Engineer: The target is sulfur reduction protein DsrE from Thermodesulfobacteriaceae: MRFLILISSDNPEVVWNAFRISNLILDQGDQASVFLNGPSVAYQKIDSQRFPIRKLARDLVLKGGHLWA

The starting nanobody, numbered sequentially, is: QVQLQESGGGLVQAGGSLRLSCAASGTISSIQLMGWYRQAPGKERELVASILRAGILIYADSVKGRFTISRDNAKNTVYLQMNSLKPEDTAVYYCAVSSSLSGTRVSDVDYWGQGTQVTVSS

Predicted complex (target, then binder):
Amino acid sequence: MRFLILISSDNPEVVWNAFRISNLILDQGDQASVFLNGPSVAYQKIDSQRFPIRKLARDLVLKGGHLWA
Amino acid sequence: QVQLQESGGGLVQAGGSLRLSCAASGTISSIQLMGWYRQAPGKERELVASILRAGILIYADSVKGRFTISRDNAKNTVYLQMNSLKPEDTAVYYCAVSSSLSGTRVSDVDYWGQGTQVTVSS
């Protein structure tokens, strides 16, 4: 199936978990499109070692997911 | 142990609206995901929508733009507002919760509600 994931937060932990579940959807053989809404468009700036958001966003795209803003 | 109580199903004409509610009780501190699955006759149960904390919403593409999931944290209740209903939306709708980050698979659900019938006539 194809799923849409909507992210509307700039909280690093929230955005990190959104990318974790989006990657899990792809790993399970479904399709995922992630839409970054409002504050979440700055997700690359809230990246950290504790919340590796950039890595998960890259992994998503490499697995065939789509990332939109 | 988590108990789930759904309500709000029924019969509606195509183009109509329904609002489903699911109240969670019991050991609710472990809940990470709340959402709705549906099962049409002869079909497998499938994810419709789920919510992981405020700010993360997941929708099946088939309901995008017509259905809205929301959560009232004070009441531990999740809602599914279903607009522009189609006969293809006819199914038993199940509230579902998971204590971990789970994908879309039925096998990842920890607790199910009893289900509520939604019937959309043409």
């Amino acid at each position: 199936m194809r799923f849409l994931i909507l992210i509307s937060s700039d909280n690093p932990e929230v955005v990190w978990n959104a990318f974790r579940i989006s990657n899990l959807i792809l790993d399970q053989g479904d399709q995922a499109s992630v839409f970054l809404n409002g504050p979440s468009v700055a997700y690359q700036k809230i990246d950290s070692q504790r919340f590796p958001i950039r890595k998960l966003a890259r992994d998503l795209v490499l697995k065939g997911g789509h990332l939109w803003a | 142990q988590v108990q789930l109580q759904e309500s709000g199903g029924g019969l509606v004409q195509a183009g109509g609206s329904l609002r489903l509610s699911c109240a969670a009780s019991g050991t609710i501190s472990s809940i990470q995901l709340m959402g709705w699955y549906r099962q049409a006759p002869g079909k497998e149960r499938e994810l419709v929508a789920s919510i992981l904390r405020a700010g993360i919403l997941i929708y099946a593409d088939s309901v995008k733009g017509r259905f809205t999931i929301s959560r009232d944290n004070a009441k531990n209740t999740v809602y599914l507002q279903m607009n522009s209903l189609k006969p293809e939306d006819t199914a038993v709708y199940y509230c579902a919760v998971s204590s971990s980050l789970s994908g879309t698979r039925v096998s990842d659900v920890d607790y199910w509600g009893q289900g509520t019938q939604v019937t959309v006539s043409s």

Analyst: Every structure and outcome here is a computational prediction, not an assay result.

Engineer: The first mutant pairs I31D in CDR1 with S100V in CDR3. Neither original residue keeps steady contact with the target.

Analyst: It is predicted to bind better and becomes the template. Val100 rests against the target's helical Asn17 and Ile21, while Asp31 only grazes Asn17. The added hydrophobic contact is the likelier cause, though neither mutation appears alone.

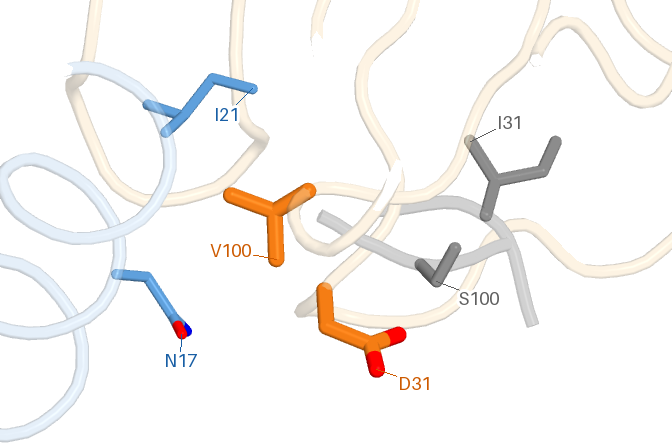
S100V and I31D near target Asn17 and Ile21, with the old binder overlaid on the new pose, old side chains gray, new ones orange and target residues blue. The close-ups each come from a single predicted structure, whose polar contacts are dashed; the text follows the consensus of the predictions, so the two can differ.

Engineer: What about A54L in CDR2? Ala54 has no lasting target contact.

Analyst: Predicted binding is about the same, so the template stays. The binder's Arg53 picks up target Val14, but Leu54 finds no partner, which probably makes its bulk irrelevant.

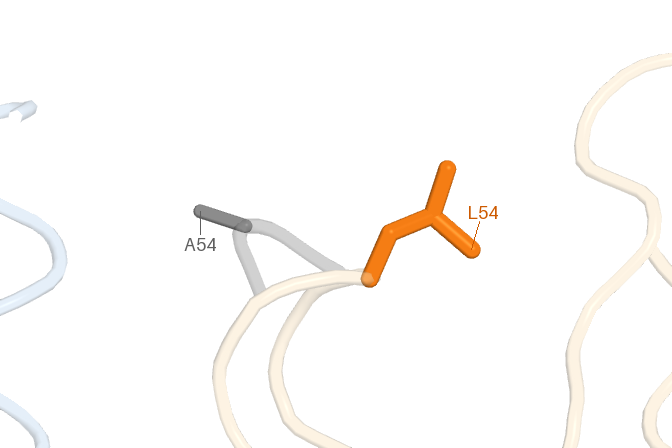
A54L, old binder overlaid on the new pose, with no target residue close enough to draw.

Engineer: Take G55Q with Y59I, both in CDR2. Gly55 skims target Leu6, Ile7 and Ser8. Tyr59 forms a backbone hydrogen bond with target Leu4 and leans on Leu6.

Analyst: This mutant underperforms in silico and is dropped. Gln55 bonds to the target's Ser8 backbone and touches Ser9. Ile59 keeps its backbone bond but loses Leu6, and the binder's Lys64 loses Leu4. Thinner coverage of that target strand may outweigh the gains.

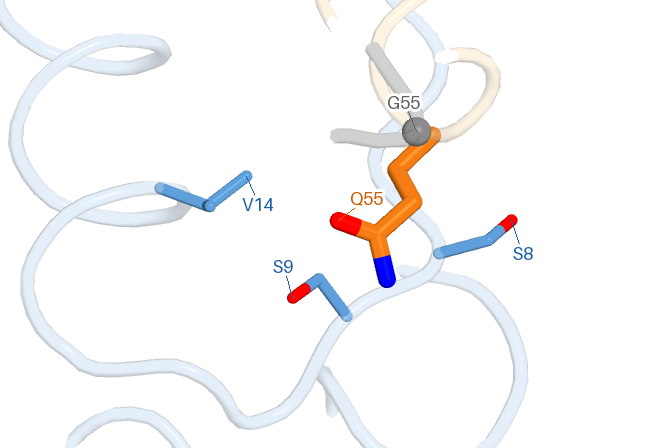
G55Q beside target Ser8, Ser9 and Val14.

Engineer: And V100I with L101V in CDR3? Val100 contacts target Asn17 and Ile21; Leu101 now only brushes Arg20 and Leu24.

Analyst: Binding is predicted to hold level, and neither is kept. Both replacements make the same contacts as before, as expected of conservative hydrophobic swaps.

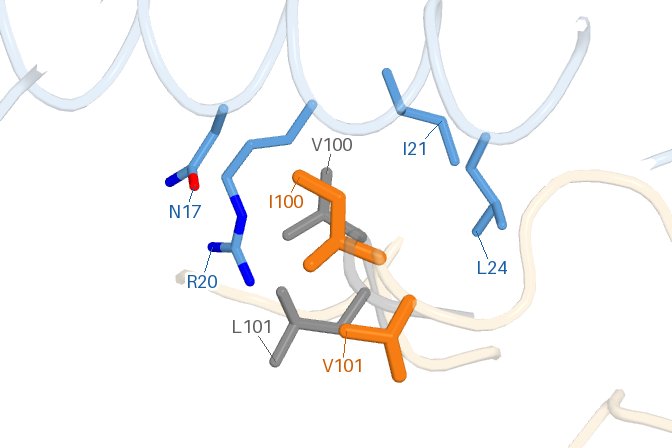
V100I and L101V with target Asn17, Arg20, Ile21 and Leu24.

Engineer: What does L101V do alone, given leucine's light contact with target Arg20 and Leu24?

Analyst: It performs like the template in silico and is set aside. Val101 stays peripheral, while the binder's Leu52 and Arg53 gain target Asn17 and Val14. Comparing this with the previous mutant suggests V100I is neutral too.

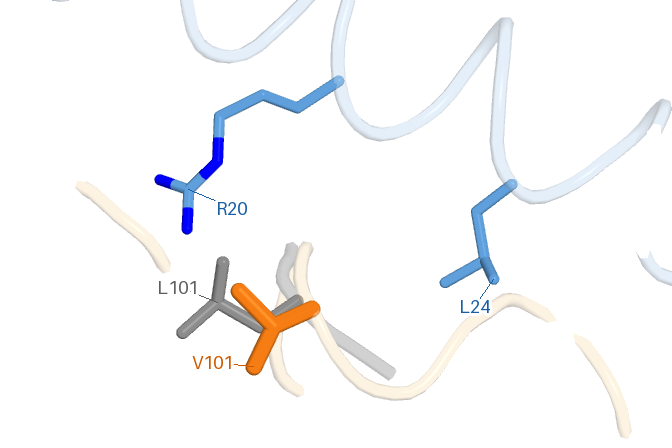
L101V near target Arg20 and Leu24.

Engineer: Now L101A with D108A, both in CDR3. Leu101 skims that same pair, and Asp108 has no steady target partner.

Analyst: Together they are predicted to boost binding, giving a new template. Neither alanine adds a contact. Elsewhere, the binder's Leu52 meets target Asn17, Thr104 meets Ile21, and Arg105 hydrogen-bonds to the Gln28 backbone. The loop may settle differently, but neither mutation can be credited separately.

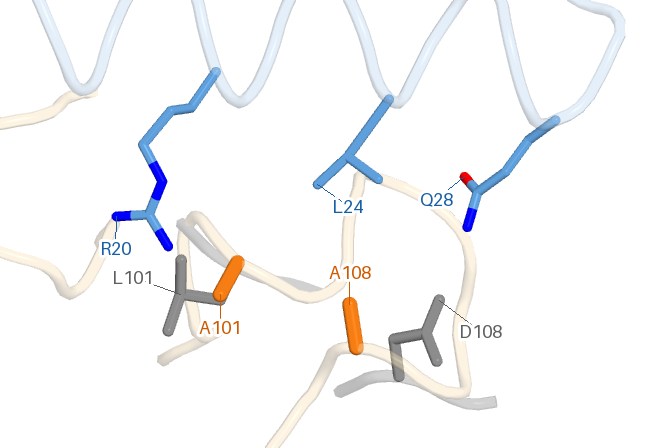
L101A and D108A with target Arg20, Leu24 and Gln28.

Engineer: Consider G55V with L57V in CDR2. Gly55 now bonds backbone to backbone with target Ser8. Leu57 does likewise with Leu6, also resting against it.

Analyst: The pair is predicted to bind far worse and is discarded. Both backbone bonds survive and Val55 touches target Ser9, but the binder's Leu52 loses Asn17 and Thr104 loses Ile25. Replacing flexible glycine may strain the loop, though these contacts hardly explain so large a drop.

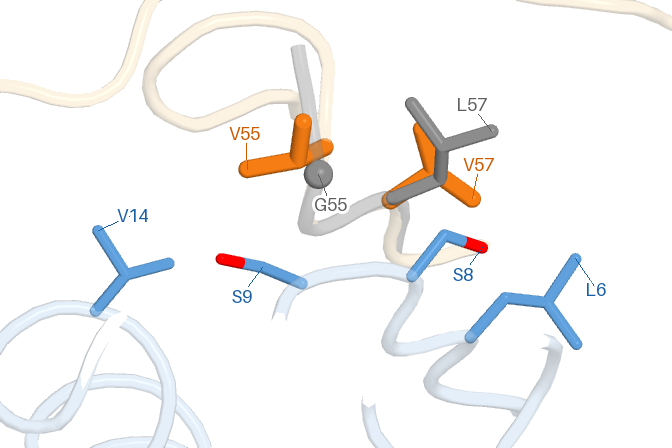
G55V and L57V with target Leu6, Ser8, Ser9 and Val14.

Engineer: How about A54N in CDR2 with G103F in CDR3? Ala54 lightly touches target Ser8; Gly103 skirts Ile21, Leu24 and Gln28.

Analyst: They are predicted to weaken binding greatly, so the template stands. Asn54 grazes target Ser9 and Val14, and Phe103 lies against Ile21 and Ile25. The binder's Thr104 loses Ile21 and Leu52 loses Asn17. The ring may displace its neighbors, although Asn54 could share the blame.

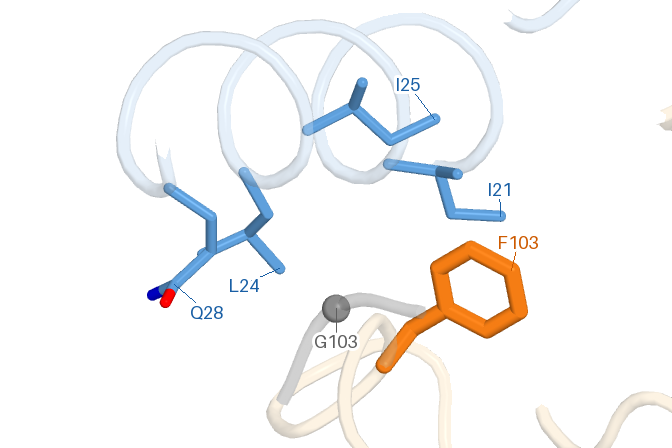
G103F beside target Ile21, Leu24, Ile25 and Gln28.

Engineer: Next is L57R with V100T. Leu57 holds target Leu6 through backbone and side chain, and Val100 sits on Asn17 and Ile21.

Analyst: This combination is predicted to diminish binding and is not retained. Arg57 keeps only the backbone bond, Thr100 merely brushes the target helix, and the binder's Leu33 and Leu52 lose Ile21 and Asn17. Both mutations put polar groups where hydrophobic ones seem to fit.

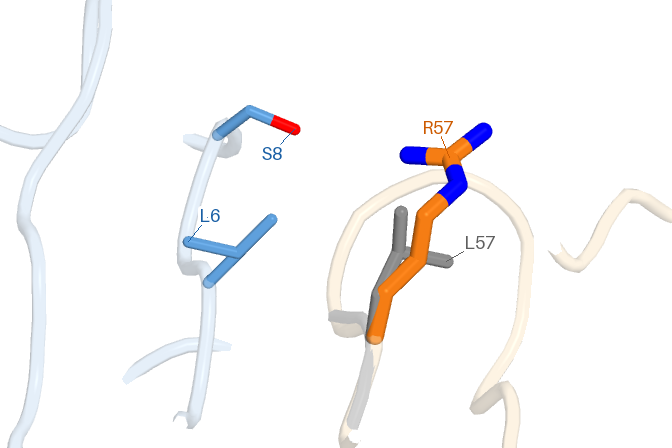
L57R near target Leu6 and Ser8.

Engineer: What happens with L52Y in CDR2? Leu52 touches target Asn17.

Analyst: The mutant outperforms the template in silico and replaces it. Tyr52 covers target Val14 and Asn17 and hydrogen-bonds to Asn17, although the binder's Thr104 loses Ile21. A broad ring with a polar tip plausibly suits this partly hydrophobic, partly polar patch.

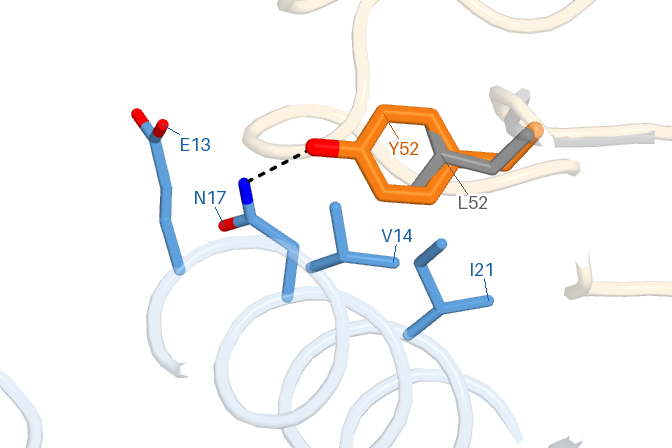
L52Y with target Glu13, Val14, Asn17 and Ile21.

Engineer: And Y52K? It replaces that ring against target Val14 and Asn17, along with its hydrogen bond.

Analyst: Lysine is predicted to bind much worse, so tyrosine stays. No reliable binding arrangement emerges. A flexible, charged chain is presumably a poor substitute for the ring.

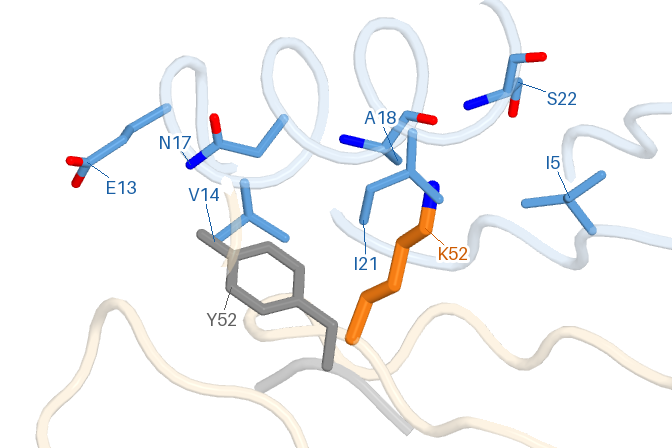
Y52K overlaid on the earlier design's pose, near target residues including Glu13, Val14 and Asn17.

Engineer: Suppose Y52V comes with G55R. Tyr52 engages target Val14 and Asn17, and Gly55 bonds to the Ser8 backbone.

Analyst: That underperforms badly in silico and is dropped. Its placement is too uncertain to assign contacts. Valine may be too short, or arginine may disrupt the loop. All three replacements of Gly55 accompany predicted losses, though always alongside another mutation.

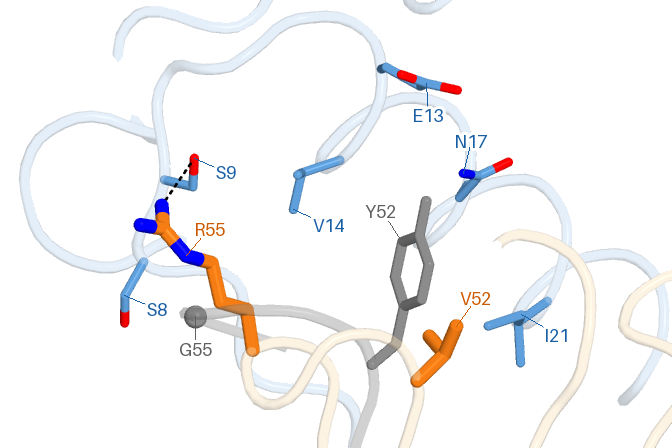
G55R and Y52V with target residues including Ser8, Ser9, Val14 and Asn17.

Engineer: Take L57Y with I58R in CDR2. Leu57 pairs with target Leu6, while Ile58 nestles against Phe3 and Ile5.

Analyst: Predicted binding is far worse, and the template is unchanged. The complex has no trustworthy geometry. Forcing a charge against hydrophobic Phe3 and Ile5 is a plausible cause, but Tyr57 may contribute.

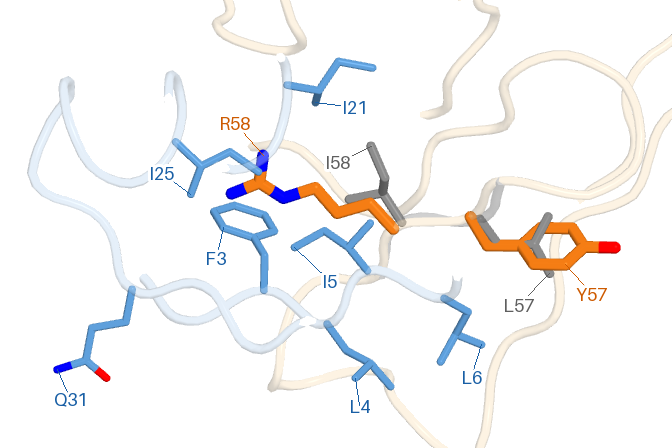
I58R and L57Y overlaid on the earlier design's pose, near target residues including Phe3, Ile5 and Leu6.

Engineer: What of R53K in CDR2 with V100I? Arg53 contacts target Val14; Val100 contacts Asn17 and Ile21.

Analyst: The prediction is essentially unchanged, so neither carries forward. Lys53 still reaches Val14, probably because both residues offer a long carbon chain. Ile100 keeps Asn17, while the binder's Thr104 takes over Ile21.

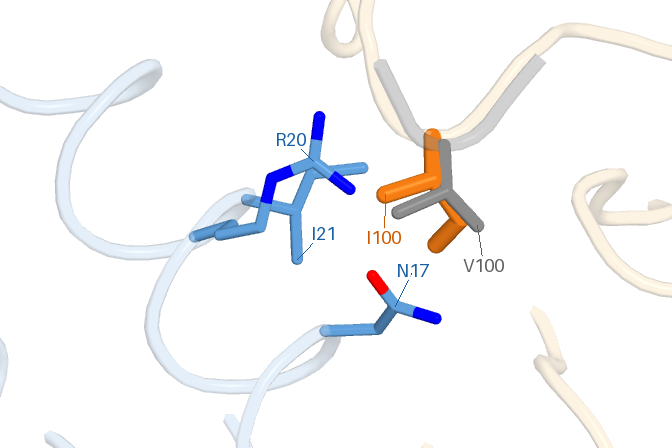
V100I beside target Asn17, Arg20 and Ile21.

Engineer: Now Y59D with R105Q. Tyr59 bonds to the target's Leu4 backbone and covers Leu6. Arg105, in CDR3, lies against Gln28.

Analyst: These are predicted to diminish binding sharply and are discarded. No dependable complex appears. Aspartate would cover Leu6 poorly, echoing the contact lost with Ile59, but the effect of Gln105 cannot be separated.

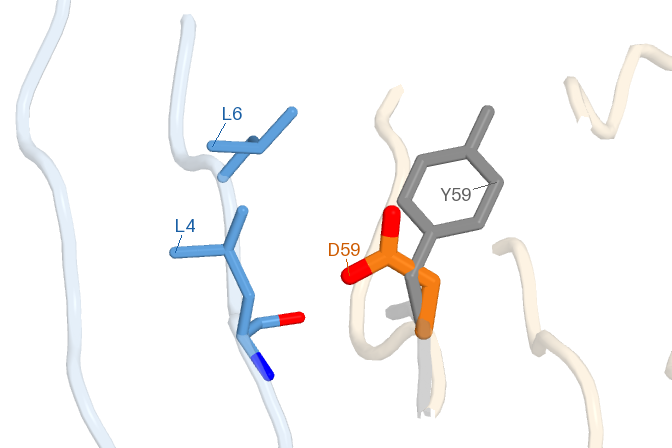
Y59D overlaid on the earlier design's pose, with target Leu4 and Leu6.

Engineer: How does Y52L with V100G fare? Tyr52 holds target Val14 and Asn17, and Val100 holds Asn17 and Ile21.

Analyst: It is predicted to bind far worse and is not kept. Leu52 only skims Val14 and Asn17, and Gly100 just grazes Ile21 and Leu24. Undoing the tyrosine gain while removing valine's side chain probably leaves the target helix poorly covered.

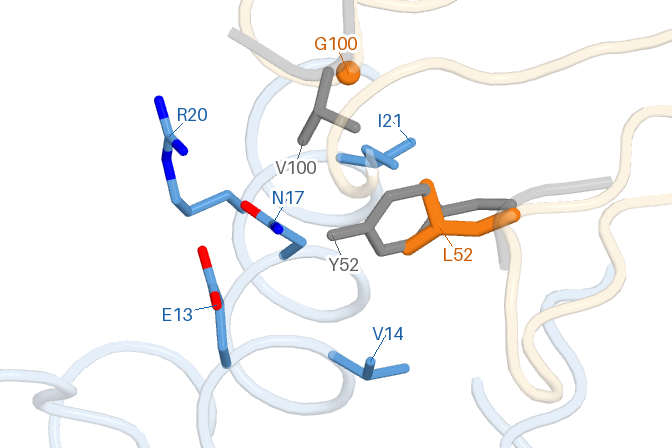
Y52L and V100G with target Glu13, Val14, Asn17, Arg20 and Ile21.

Engineer: And V100I with A101V? Val100 meets target Asn17 and Ile21, while Ala101 brushes Arg20 and Leu24.

Analyst: It matches the template in silico without replacing it. Both positions keep their contacts, so a little extra bulk appears tolerated but unrewarded.

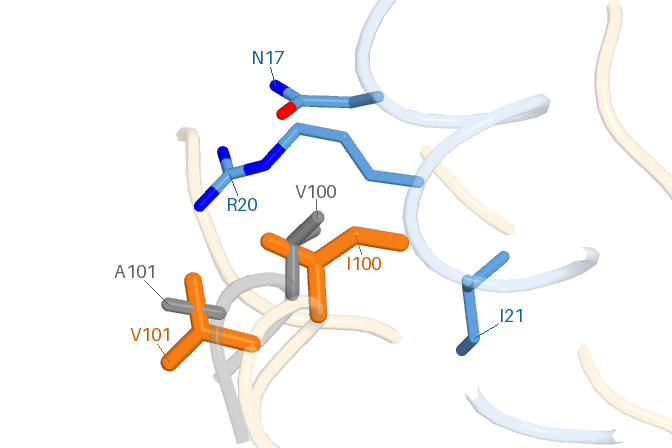
V100I and A101V near target Asn17, Arg20 and Ile21.

Engineer: Which design comes out best overall?

Analyst: The template carrying I31D, L52Y, S100V, L101A and D108A is predicted to bind far better than the start, with a confidently modelled interface: QVQLQESGGGLVQAGGSLRLSCAASGTISSDQLMGWYRQAPGKERELVASIYRAGILIYADSVKGRFTISRDNAKNTVYLQMNSLKPEDTAVYYCAVSSVASGTRVSAVDYWGQGTQVTVSS

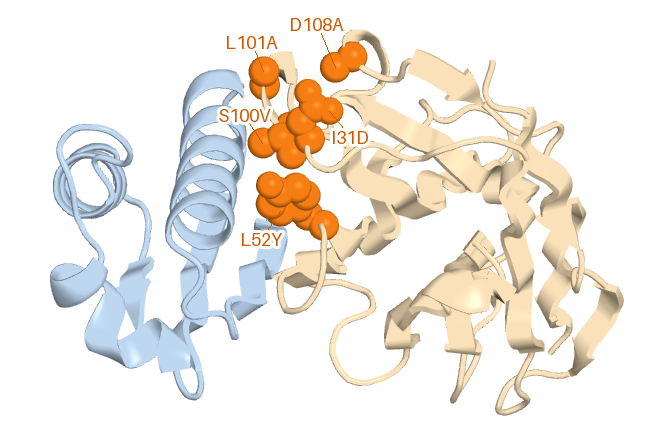
The whole final complex, target pale blue and binder pale orange, with side chains that differ from the start as orange spheres.

Engineer: What does this target want from a binder?

Analyst: The predictions favor backbone pairing along its first strand and adjoining residues: binder positions 55, 57, 59 and 61 bond to target Ser8, Leu6, Leu4 and Arg2. They favor keeping glycine at 55, leucine at 57 and tyrosine at 59 over Leu6, and isoleucine at 58 against Phe3 and Ile5.

On the target helix, they favor tyrosine at 52 for Val14 and Asn17, and valine or isoleucine at 100 for Asn17 and Ile21, supported by the binder's Leu33 and Ile56. Position 101 is forgiving, and 53 accepts arginine or lysine.

They argue against lysine at 52. Less certainly, since these mutations come in pairs, they suggest avoiding charges at 57 to 59, short side chains at 52, polar or absent ones at 100, and bulk at 55 or 103.